The site on Ribonuclease H poses a mixed chemical problem. Aromatic and aliphatic side chains lie among lysines, an arginine, acidic residues and exposed loop backbone, so a binder must cover greasy patches while compensating polar groups for the water they lose.

Target sequence: MAGKFYSVYKGKSGEPKIFTSWDECKKEVIGFKGAIYKSFKTKEEAEQFILLNVNSSSGVKKDASLKEESFIADEGLTAYVDGSFSLEKKNYSYGMVCIENGEVVFTANGVGTDKNAISLRNVSGEVNGAMKAVEYAIENNFKQITIVFDYQGIESWALGTWKRNNDITKNYNEFMQEKMKEIKINFKKVKGHSGDKFNDMADKLAKEALGII

Starting binder, a helical minibinder of 73 residues: QTIESYVKEIDKAKTDKEFEKKKDELVDFIEEEGYSYDYLMELIDEESSDIFIYAIYYAINELDYRGIIDFYQ

The two are predicted to dock like this:
Amino acid sequence: MAGKFYSVYKGKSGEPKIFTSWDECKKEVIGFKGAIYKSFKTKEEAEQFILLNVNSSSGVKKDASLKEESFIADEGLTAYVDGSFSLEKKNYSYGMVCIENGEVVFTANGVGTDKNAISLRNVSGEVNGAMKAVEYAIENNFKQITIVFDYQGIESWALGTWKRNNDITKNYNEFMQEKMKEIKINFKKVKGHSGDKFNDMADKLAKEALGII
Amino acid sequence: QTIESYVKEIDKAKTDKEFEKKKDELVDFIEEEGYSYDYLMELIDEESSDIFIYAIYYAINELDYRGIIDFYQ
């Protein structure tokens, strides 16, 4: 029976360990500053996690993700989306940058229209931006879209792996599940505020919509 | 200090600067304490406030950027 394997590279014991119980893993990592651990579906993946960290030596930072240029999908539309929020403006916004064949073909931004969505802060903008990007792709007869995002909820709520505790995230999940029947939707996470030019452009569009830049 | 106490401080923020600062303090606390993705997800239930749900998901996302948390498992 496959279960979860909790791979601990750095914990209280001072040596790498793999646990099959969160309760035991918790004793090793909770309250330990600098704990390095991750859970996996298979024992082999858990063992590889330890090996990779051993090879990196303690204190060496991973920087492989910092060398990638801005992502553009090989096929279909690439859409970078981002959201913004201001307590002082009491609103949220989205920004969107659509790319086809390596060229920006469309941009959009907008402010929130749903006062109930303000409680989710900038997350409301990000999900709205993702939905706008899908609408654009369908309206323009694309066969697939890759949504590039910096907030995990865009993927996890769409796929149903995150809890949907409010109408905004329930509506987003329903929208995305329905649209997946019409268009192939792919997800690509990028690091926010990392100098990615299209992610920065989407962020700027969201902030411009709020009037905070 | 507890996760709940940090969320209360986030909820009290009156400026965008204070809001961002208090969120960062929560993320640092969660990292220092070593809470897992699965544990944080279990904290969210039907009675959780919107600000609590927001704060937990914000922290999860930031800790993924730091390489501390994995979303799957």
């Amino acid at each position: 029976m496959a279960g979860k394997f909790y791979s601990v590279y750095k914990g209280k014991s001072g040596e790498p360990k793999i646990f099959t119980s969160w309760d035991e893993c918790k004793k090793e990592v909770i309250g330990f500053k600098g704990a390095i651990y991750k859970s996996f579906k298979t024992k082999e993946e858990a063992e590889q996690f330890i090996l990779l960290n051993v090879n990196s030596s303690s204190g060496v930072k991973k920087d492989a993700s910092l060398k990638e240029e801005s992502f553009i999908a090989d096929e279909g539309l690439t859409a970078y989306v981002d959201g913004s929020f201001s307590l002082e403006k009491k609103n949220y916004s989205y920004g969107m940058v659509c790319i086809e064949n390596g060229e920006v073909v469309f941009t959009a931004n907008g402010v929130g229209t749903d006062k109930n969505a303000i409680s989710l802060r900038n997350v409301s903008g990000e999900v709205n931006g993702a939905m706008k990007a899908v609408e654009y792709a369908i309206e323009n007869n694309f066969k697939q879209i890759t949504i590039v995002f910096d907030y995990q909820g865009i993927e996890s709520w769409a796929l149903g792996t995150w809890k949907r505790n409010n109408d905004i995230t329930k509506n987003y999940n329903e929208f995305m599940q329905e649209k997946m029947k019409e268009i192939k939707i792919n997800f690509k996470k990028v690091k926010g505020h990392s100098g990615d030019k299209f992610n920065d452009m989407a962020d700027k569009l969201a902030k411009e919509a709020l009037g905070i830049i | 200090q507890t996760i709940e106490s940090y969320v209360k401080e986030i909820d009290k923020a009156k400026t965008d600067k204070e809001f961002e600062k208090k969120k960062d303090e929560l993320v640092d606390f969660i990292e220092e304490e070593g809470y897992s993705y699965d544990y944080l997800m279990e904290l969210i239930d039907e009675e959780s406030s919107d600000i609590f749900i927001y704060a937990i998901y914000y922290a999860i996302n930031e800790l993924d950027y730091r390489g501390i948390i994995d979303f799957y498992q």

All structures and binding outcomes here are computed, and experiments might show something different. Each variant is built from the best design so far, called the template, and compared with it.

## Variant 1

Do Met41Tyr, Asn61Trp and Asp64Gln bring about stronger binding than the starting template shows?

No, predicted binding weakens, and the template stays. In the template, Met41 rests against target Trp162, Asn61 hydrogen-bonds to the target backbone at Asp150 and Gln152, and Asp64 pairs with target Lys189. The variant cannot be placed reliably, so its contacts are unknown, but tryptophan may be too bulky for asparagine's polar niche.

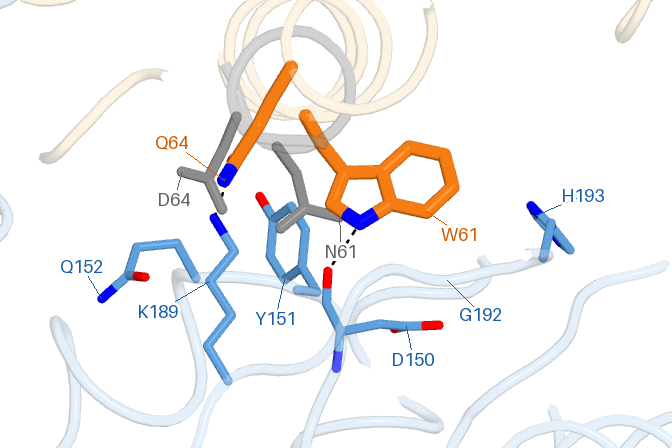
Asn61Trp and Asp64Gln near target Asp150, Gln152 and Lys189, with old side chains gray, new ones orange and target residues blue. Here and below, any dashes link polar atoms that lie close in one sampled model; a bond that most other predictions lack is treated as absent in the text.

## Variant 2

How do Asp16Trp and Tyr65Gln affect the binder?

It is predicted to underperform the template by far. The replacements remove Asp16, which hydrogen-bonds to target Ser86 and the Leu87 backbone, and Tyr65, which bonds to the target backbone at Asp150, Val190 and Gly192. No dependable complex emerges, and either loss could be responsible.

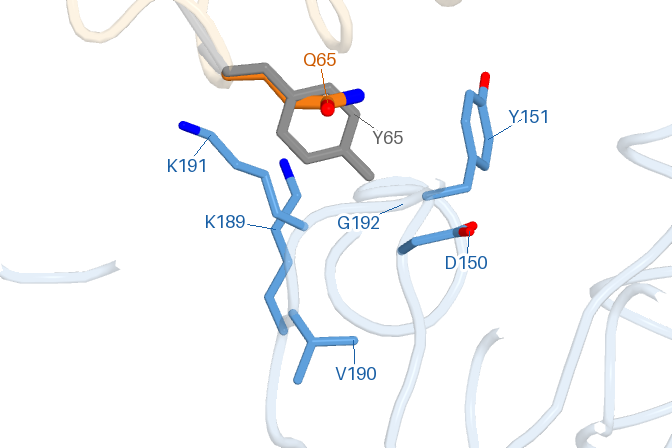
Tyr65Gln, overlaid on the earlier pose, near target Asp150, Val190 and Gly192.

## Variant 3

Would Glu32Lys and Tyr65Asp make binding worse or better?

Far better, by prediction, and this variant becomes the template. Asp65 forms a salt bridge with target Lys189 while retaining tyrosine's contact with Lys191 and bond to the Gly192 backbone. A carboxylate plausibly suits this lysine-rich stretch. Binder position 32 goes from grazing target Lys33 to having no lasting partner, but the binder also shifts, so Asp65 cannot take sole credit.

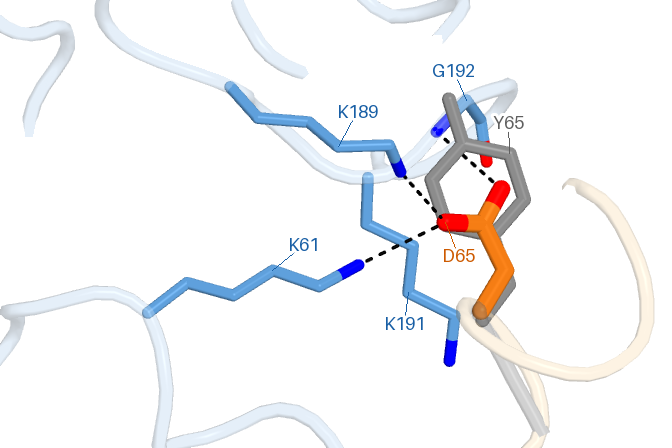
Tyr65Asp in the new pose, near target Lys189, Lys191 and Gly192.

## Variant 4

Which binds more tightly, the template or the variant with Ile53Gln, Tyr57Pro and Asp64Leu?

The variant is predicted to, and all three replacements carry forward. Gln53 adds a hydrogen bond to target Asn165. Pro57 still lies against target Trp157 and Trp162, though tyrosine's bond to the Lys163 backbone goes. Leu64 trades salt bridges with target Lys61 and Lys189 for contact with Gln152. The binder resettles, bringing its Ile60 onto target Trp162, perhaps because compact proline allows a closer approach.

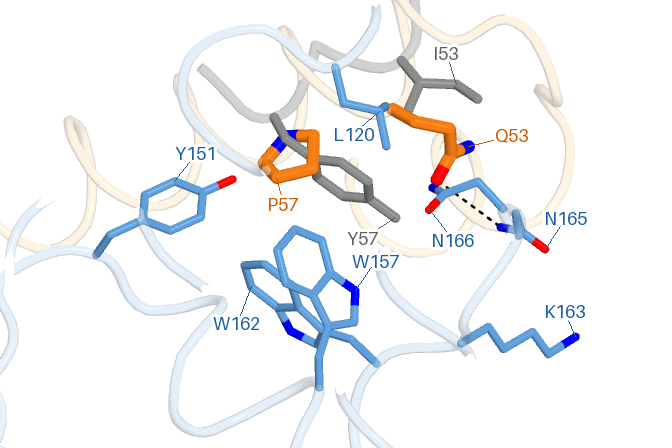
Tyr57Pro and Ile53Gln near target Trp157, Trp162 and Asn165.

## Variant 5

Does the binder lose or gain affinity with Asp16Lys and Glu47Ser?

It loses a great deal of predicted affinity. Lysine might seem a natural partner for nearby target Glu88, yet Lys16 merely brushes target Leu87, and aspartate's hydrogen bonds vanish. The binder moves, and its Phe19 leaves target Phe85 and Leu87. Position 47 hardly reaches the target in either form, making Lys16 the likelier cause.

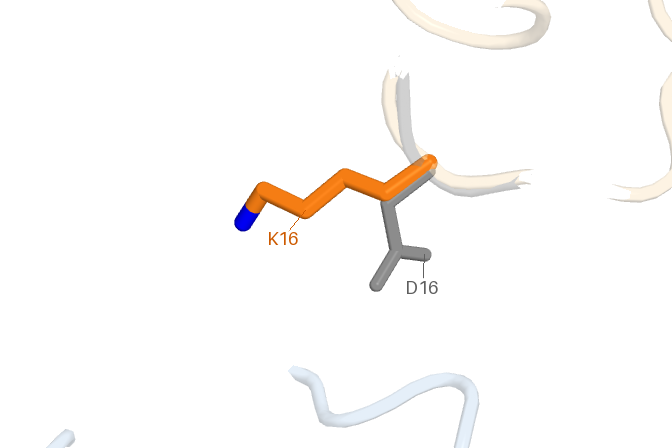
Asp16Lys, with the old binder overlaid on the new pose.

## Variant 6

Is the binder improved by Thr15Asn, Asn61Tyr and Asp70Leu?

It appears not; modelled binding worsens greatly, with no trustworthy placement. In the template, Thr15 only skims the target and Asp70 has no stable partner, whereas Asn61 bonds to target backbone and leans on target Tyr151. Suspicion again falls on an aromatic ring replacing that small amide.

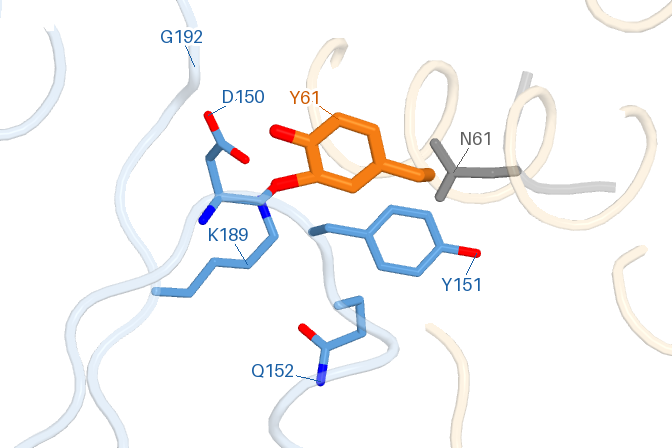
Asn61Tyr near target Asp150, Tyr151 and Gln152.

## Variant 7

Do Asp65Thr and Tyr72Phe bring about stronger binding?

No, computed binding weakens. Thr65 still touches target Lys191, but a neutral hydrogen bond replaces the salt bridge to Lys189. Binder position 72 is peripheral before and after, which suggests that the charge at 65 matters.

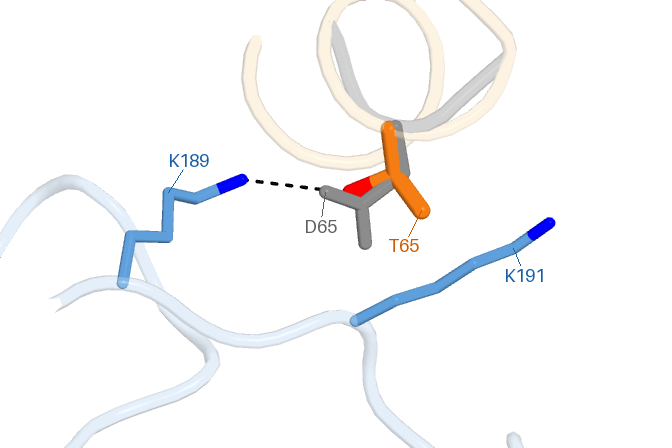
Asp65Thr near target Lys189 and Lys191.

## Variant 8

What effect do Asp16Gln and Met41Tyr have?

The variant is expected to underperform the template. Tyr41 keeps methionine's contact with target Trp162 and adds a bond to the Lys163 backbone, while binder Asp45 gains a salt bridge to that lysine. Gln16 holds the target Leu87 backbone but lets go of Ser86 and Glu88, a loss that may outweigh those gains.

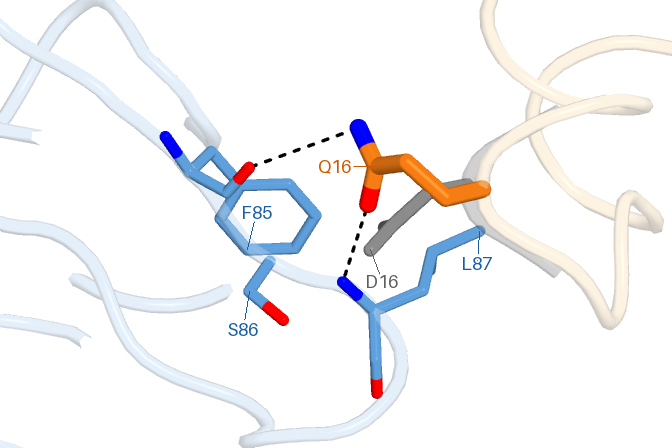
Asp16Gln near target Phe85, Ser86 and Leu87.

## Variant 9

Would Phe19Leu, Ser48Pro and Ile68Val make binding worse or better?

Better, in the prediction, giving a new template. Leu19 keeps phenylalanine's hydrophobic contact with target Phe85 and Leu87 but no longer reaches Arg121. Pro48 comes just within reach of target Asn165, and binder position 68 stays off the interface. Binder Tyr54 even loses a hydrogen bond to target Asn122, so the contacts do not explain the gain.

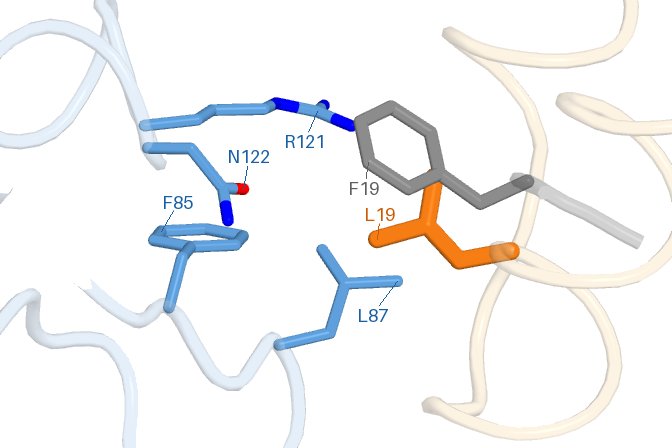
Phe19Leu near target Phe85, Leu87 and Arg121.

## Variant 10

Which binds more tightly, the template or the variant with Lys14Gly and Pro57Leu?

The template does, as modelled. Leu57 meets the same target tryptophans as proline, and position 14 remains marginal. Elsewhere, binder Asp11 loses its salt bridge to target Arg121, and binder Ile44 its backbone bond to target Asn165. A larger side chain or a more flexible glycine loop could disturb the fit.

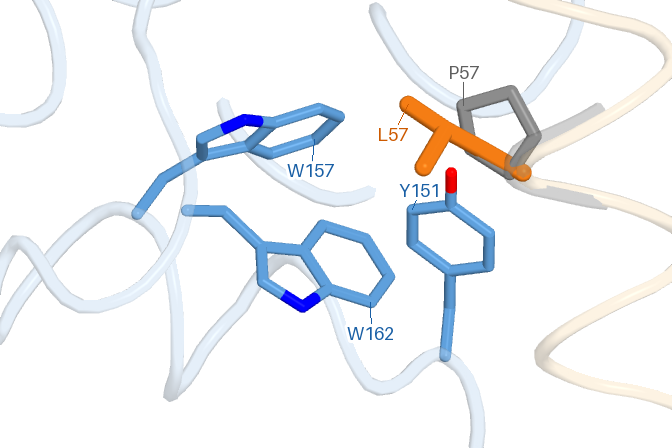
Pro57Leu near target Tyr151, Trp157 and Trp162.

## Variant 11

Is affinity lost or gained with Ala13Leu and Pro57Met?

Predicted affinity drops sharply. Leu13, like alanine, only grazes target Leu87. Met57 still lies on target Trp157 and Trp162, but the binder shifts, separating its Asp11 from target Arg121 and its Asp45 from target Lys163. Hydrophobicity alone seems insufficient at position 57.

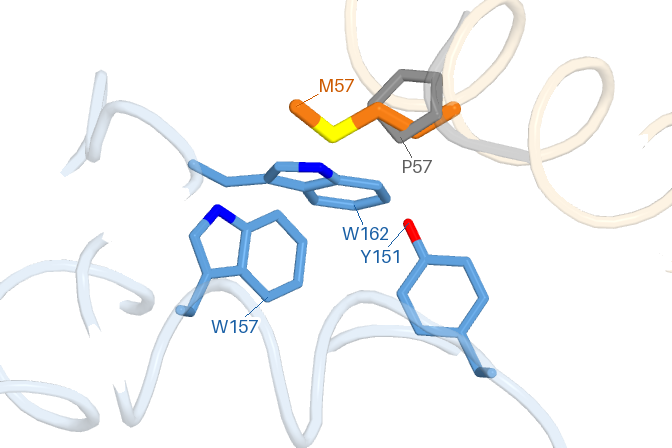
Pro57Met near target Tyr151, Trp157 and Trp162.

## Variant 12

Is the binder improved by Asp16His, Leu19Trp and Gln53Met?

It appears not; predicted binding is much worse. His16 loses the hydrogen bonds to target Ser86 and Leu87, and Met53 exchanges firm contact with target Asn165 for glancing ones. Trp19 covers target Phe85 and Leu87 and also reaches Arg121, but that added surface does not rescue the variant.

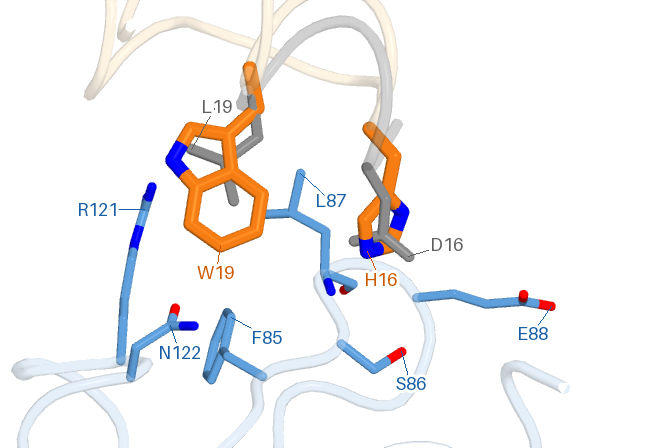
Asp16His and Leu19Trp near target Phe85, Ser86, Leu87 and Arg121.

## Variant 13

Do Gln53Glu, Ile56Val and Pro57His bring about stronger binding?

No, modelled binding weakens. Glu53 hydrogen-bonds to target Asn165, His57 stays against the target tryptophans, and position 56 remains out of contact. However, binder Asp11, Ile44 and Asp50 lose interactions with target Arg121, Asn165 and Ser119, respectively. The resemblance to the other proline replacements suggests a problem of shape.

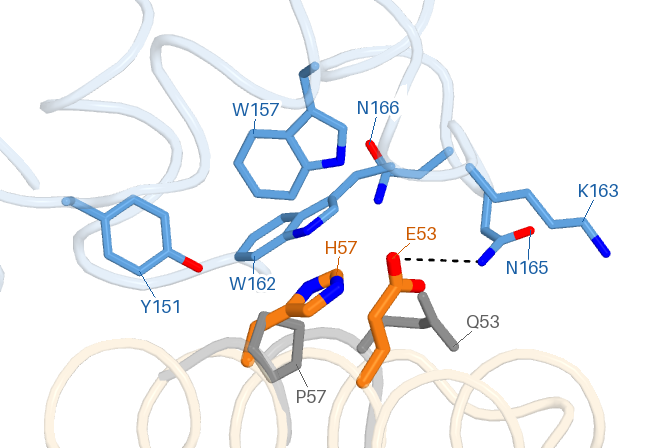
Gln53Glu and Pro57His near target Trp157, Trp162 and Asn165.

## Variant 14

How do Asp16Ser, Asp45Glu and Asn61Phe affect the binder?

It is predicted to fall far below the template, and its position on the target becomes uncertain. Asp45 had rested on target Lys163, and its replacement is conservative. More suspect are Phe61, whose ring cannot reproduce asparagine's hydrogen bonds, and Ser16, which may be too short to span target Ser86 and Leu87.

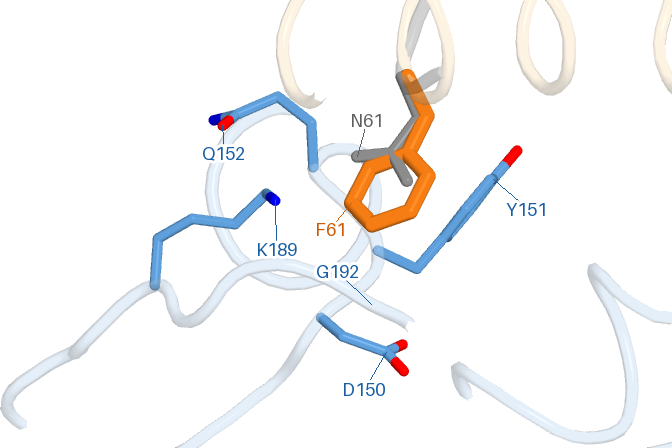
Asn61Phe, overlaid on the earlier pose, near target Asp150, Tyr151 and Gln152.

## Variant 15

Would Ile51Glu and Phe71Leu make binding worse or better?

Better, as computed, and both are kept. Leu71 preserves phenylalanine's contact with target Gln152, while Glu51 gives up isoleucine's faint touch on target Arg121. The benefit may be indirect: as the binder shifts, its Asp45 hydrogen-bonds to target Asn165, and its Tyr54 settles on target Leu120 and bonds to Arg121.

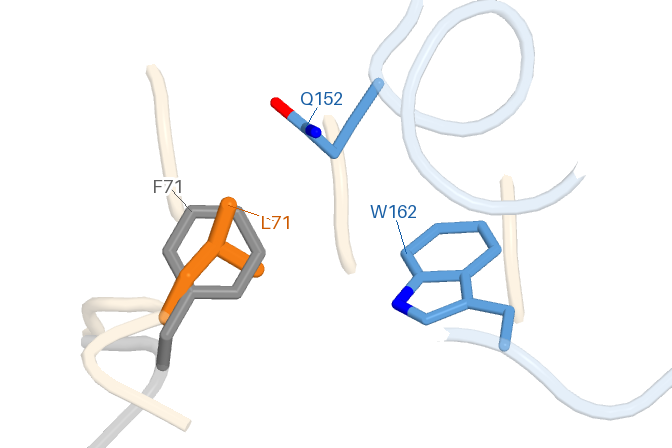
Phe71Leu near target Gln152 and Trp162.

## Variant 16

Which binds more tightly, the template or the variant with Leu19Asp, Gly34Tyr and Asp38Trp?

The template does, by a wide predicted margin. Asp19 abandons target Phe85 and Leu87 for a salt bridge with Arg121. The binder moves, and its Asp11 and Tyr54 lose their bonds to that arginine, so the new pairing may simply displace existing ones. Tyr34 and Trp38 replace marginal residues and find no lasting partners.

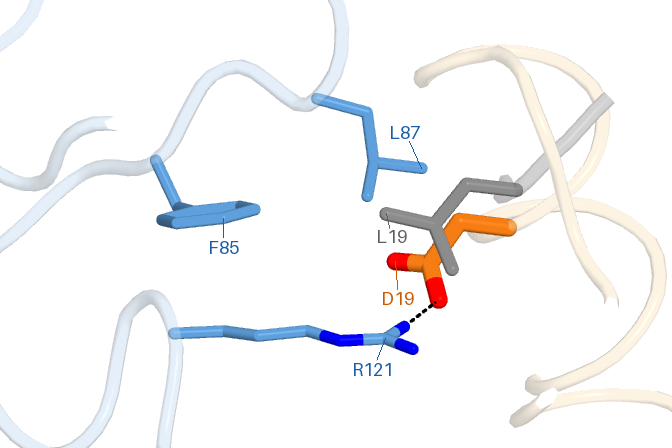
Leu19Asp near target Phe85, Leu87 and Arg121.

## What the target wants

The best design is variant 15, predicted to bind far better than the start. It carries Phe19Leu, Glu32Lys, Ser48Pro, Ile51Glu, Ile53Gln, Tyr57Pro, Asp64Leu, Tyr65Asp, Ile68Val and Phe71Leu.

Final sequence: QTIESYVKEIDKAKTDKELEKKKDELVDFIEKEGYSYDYLMELIDEEPSDEFQYAIPYAINELLDRGVIDLYQ

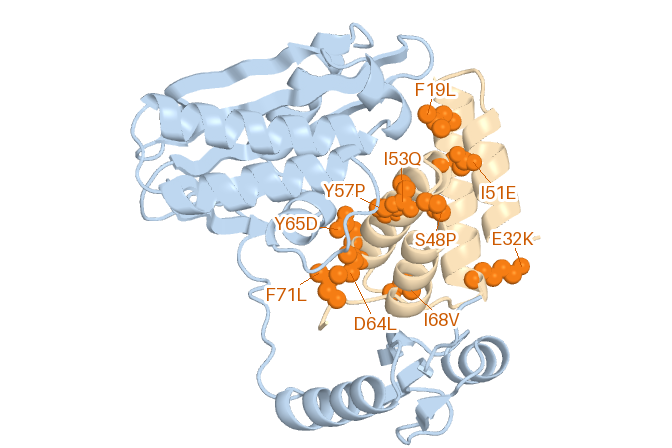
The final complex, with the target pale blue, the binder pale orange and side chains that differ from the start as orange spheres.

Because replacements always come in groups, preferences at single positions are inferences. The predictions favor short polar side chains facing the target's loops: Asp16 for target Ser86 and the Leu87 backbone, Asn61 for the target backbone at Asp150 and Gln152, and a negative Asp65 for target Lys189. On the greasy patches they favor modest nonpolar groups, with Pro57 against target Trp157 and Trp162, and Leu19 against target Phe85 and Leu87. Binder Asp11 and Tyr54 add support at target Arg121, as does binder Asp45 at target Lys163 and Asn165.

The predictions disfavor replacing Asp16 despite the like charge nearby, putting aromatic rings at 61, neutralizing 65, enlarging 57 or placing an acid at 19. They favor a binder that keeps these separate patches engaged together over one that adds a local contact at their expense.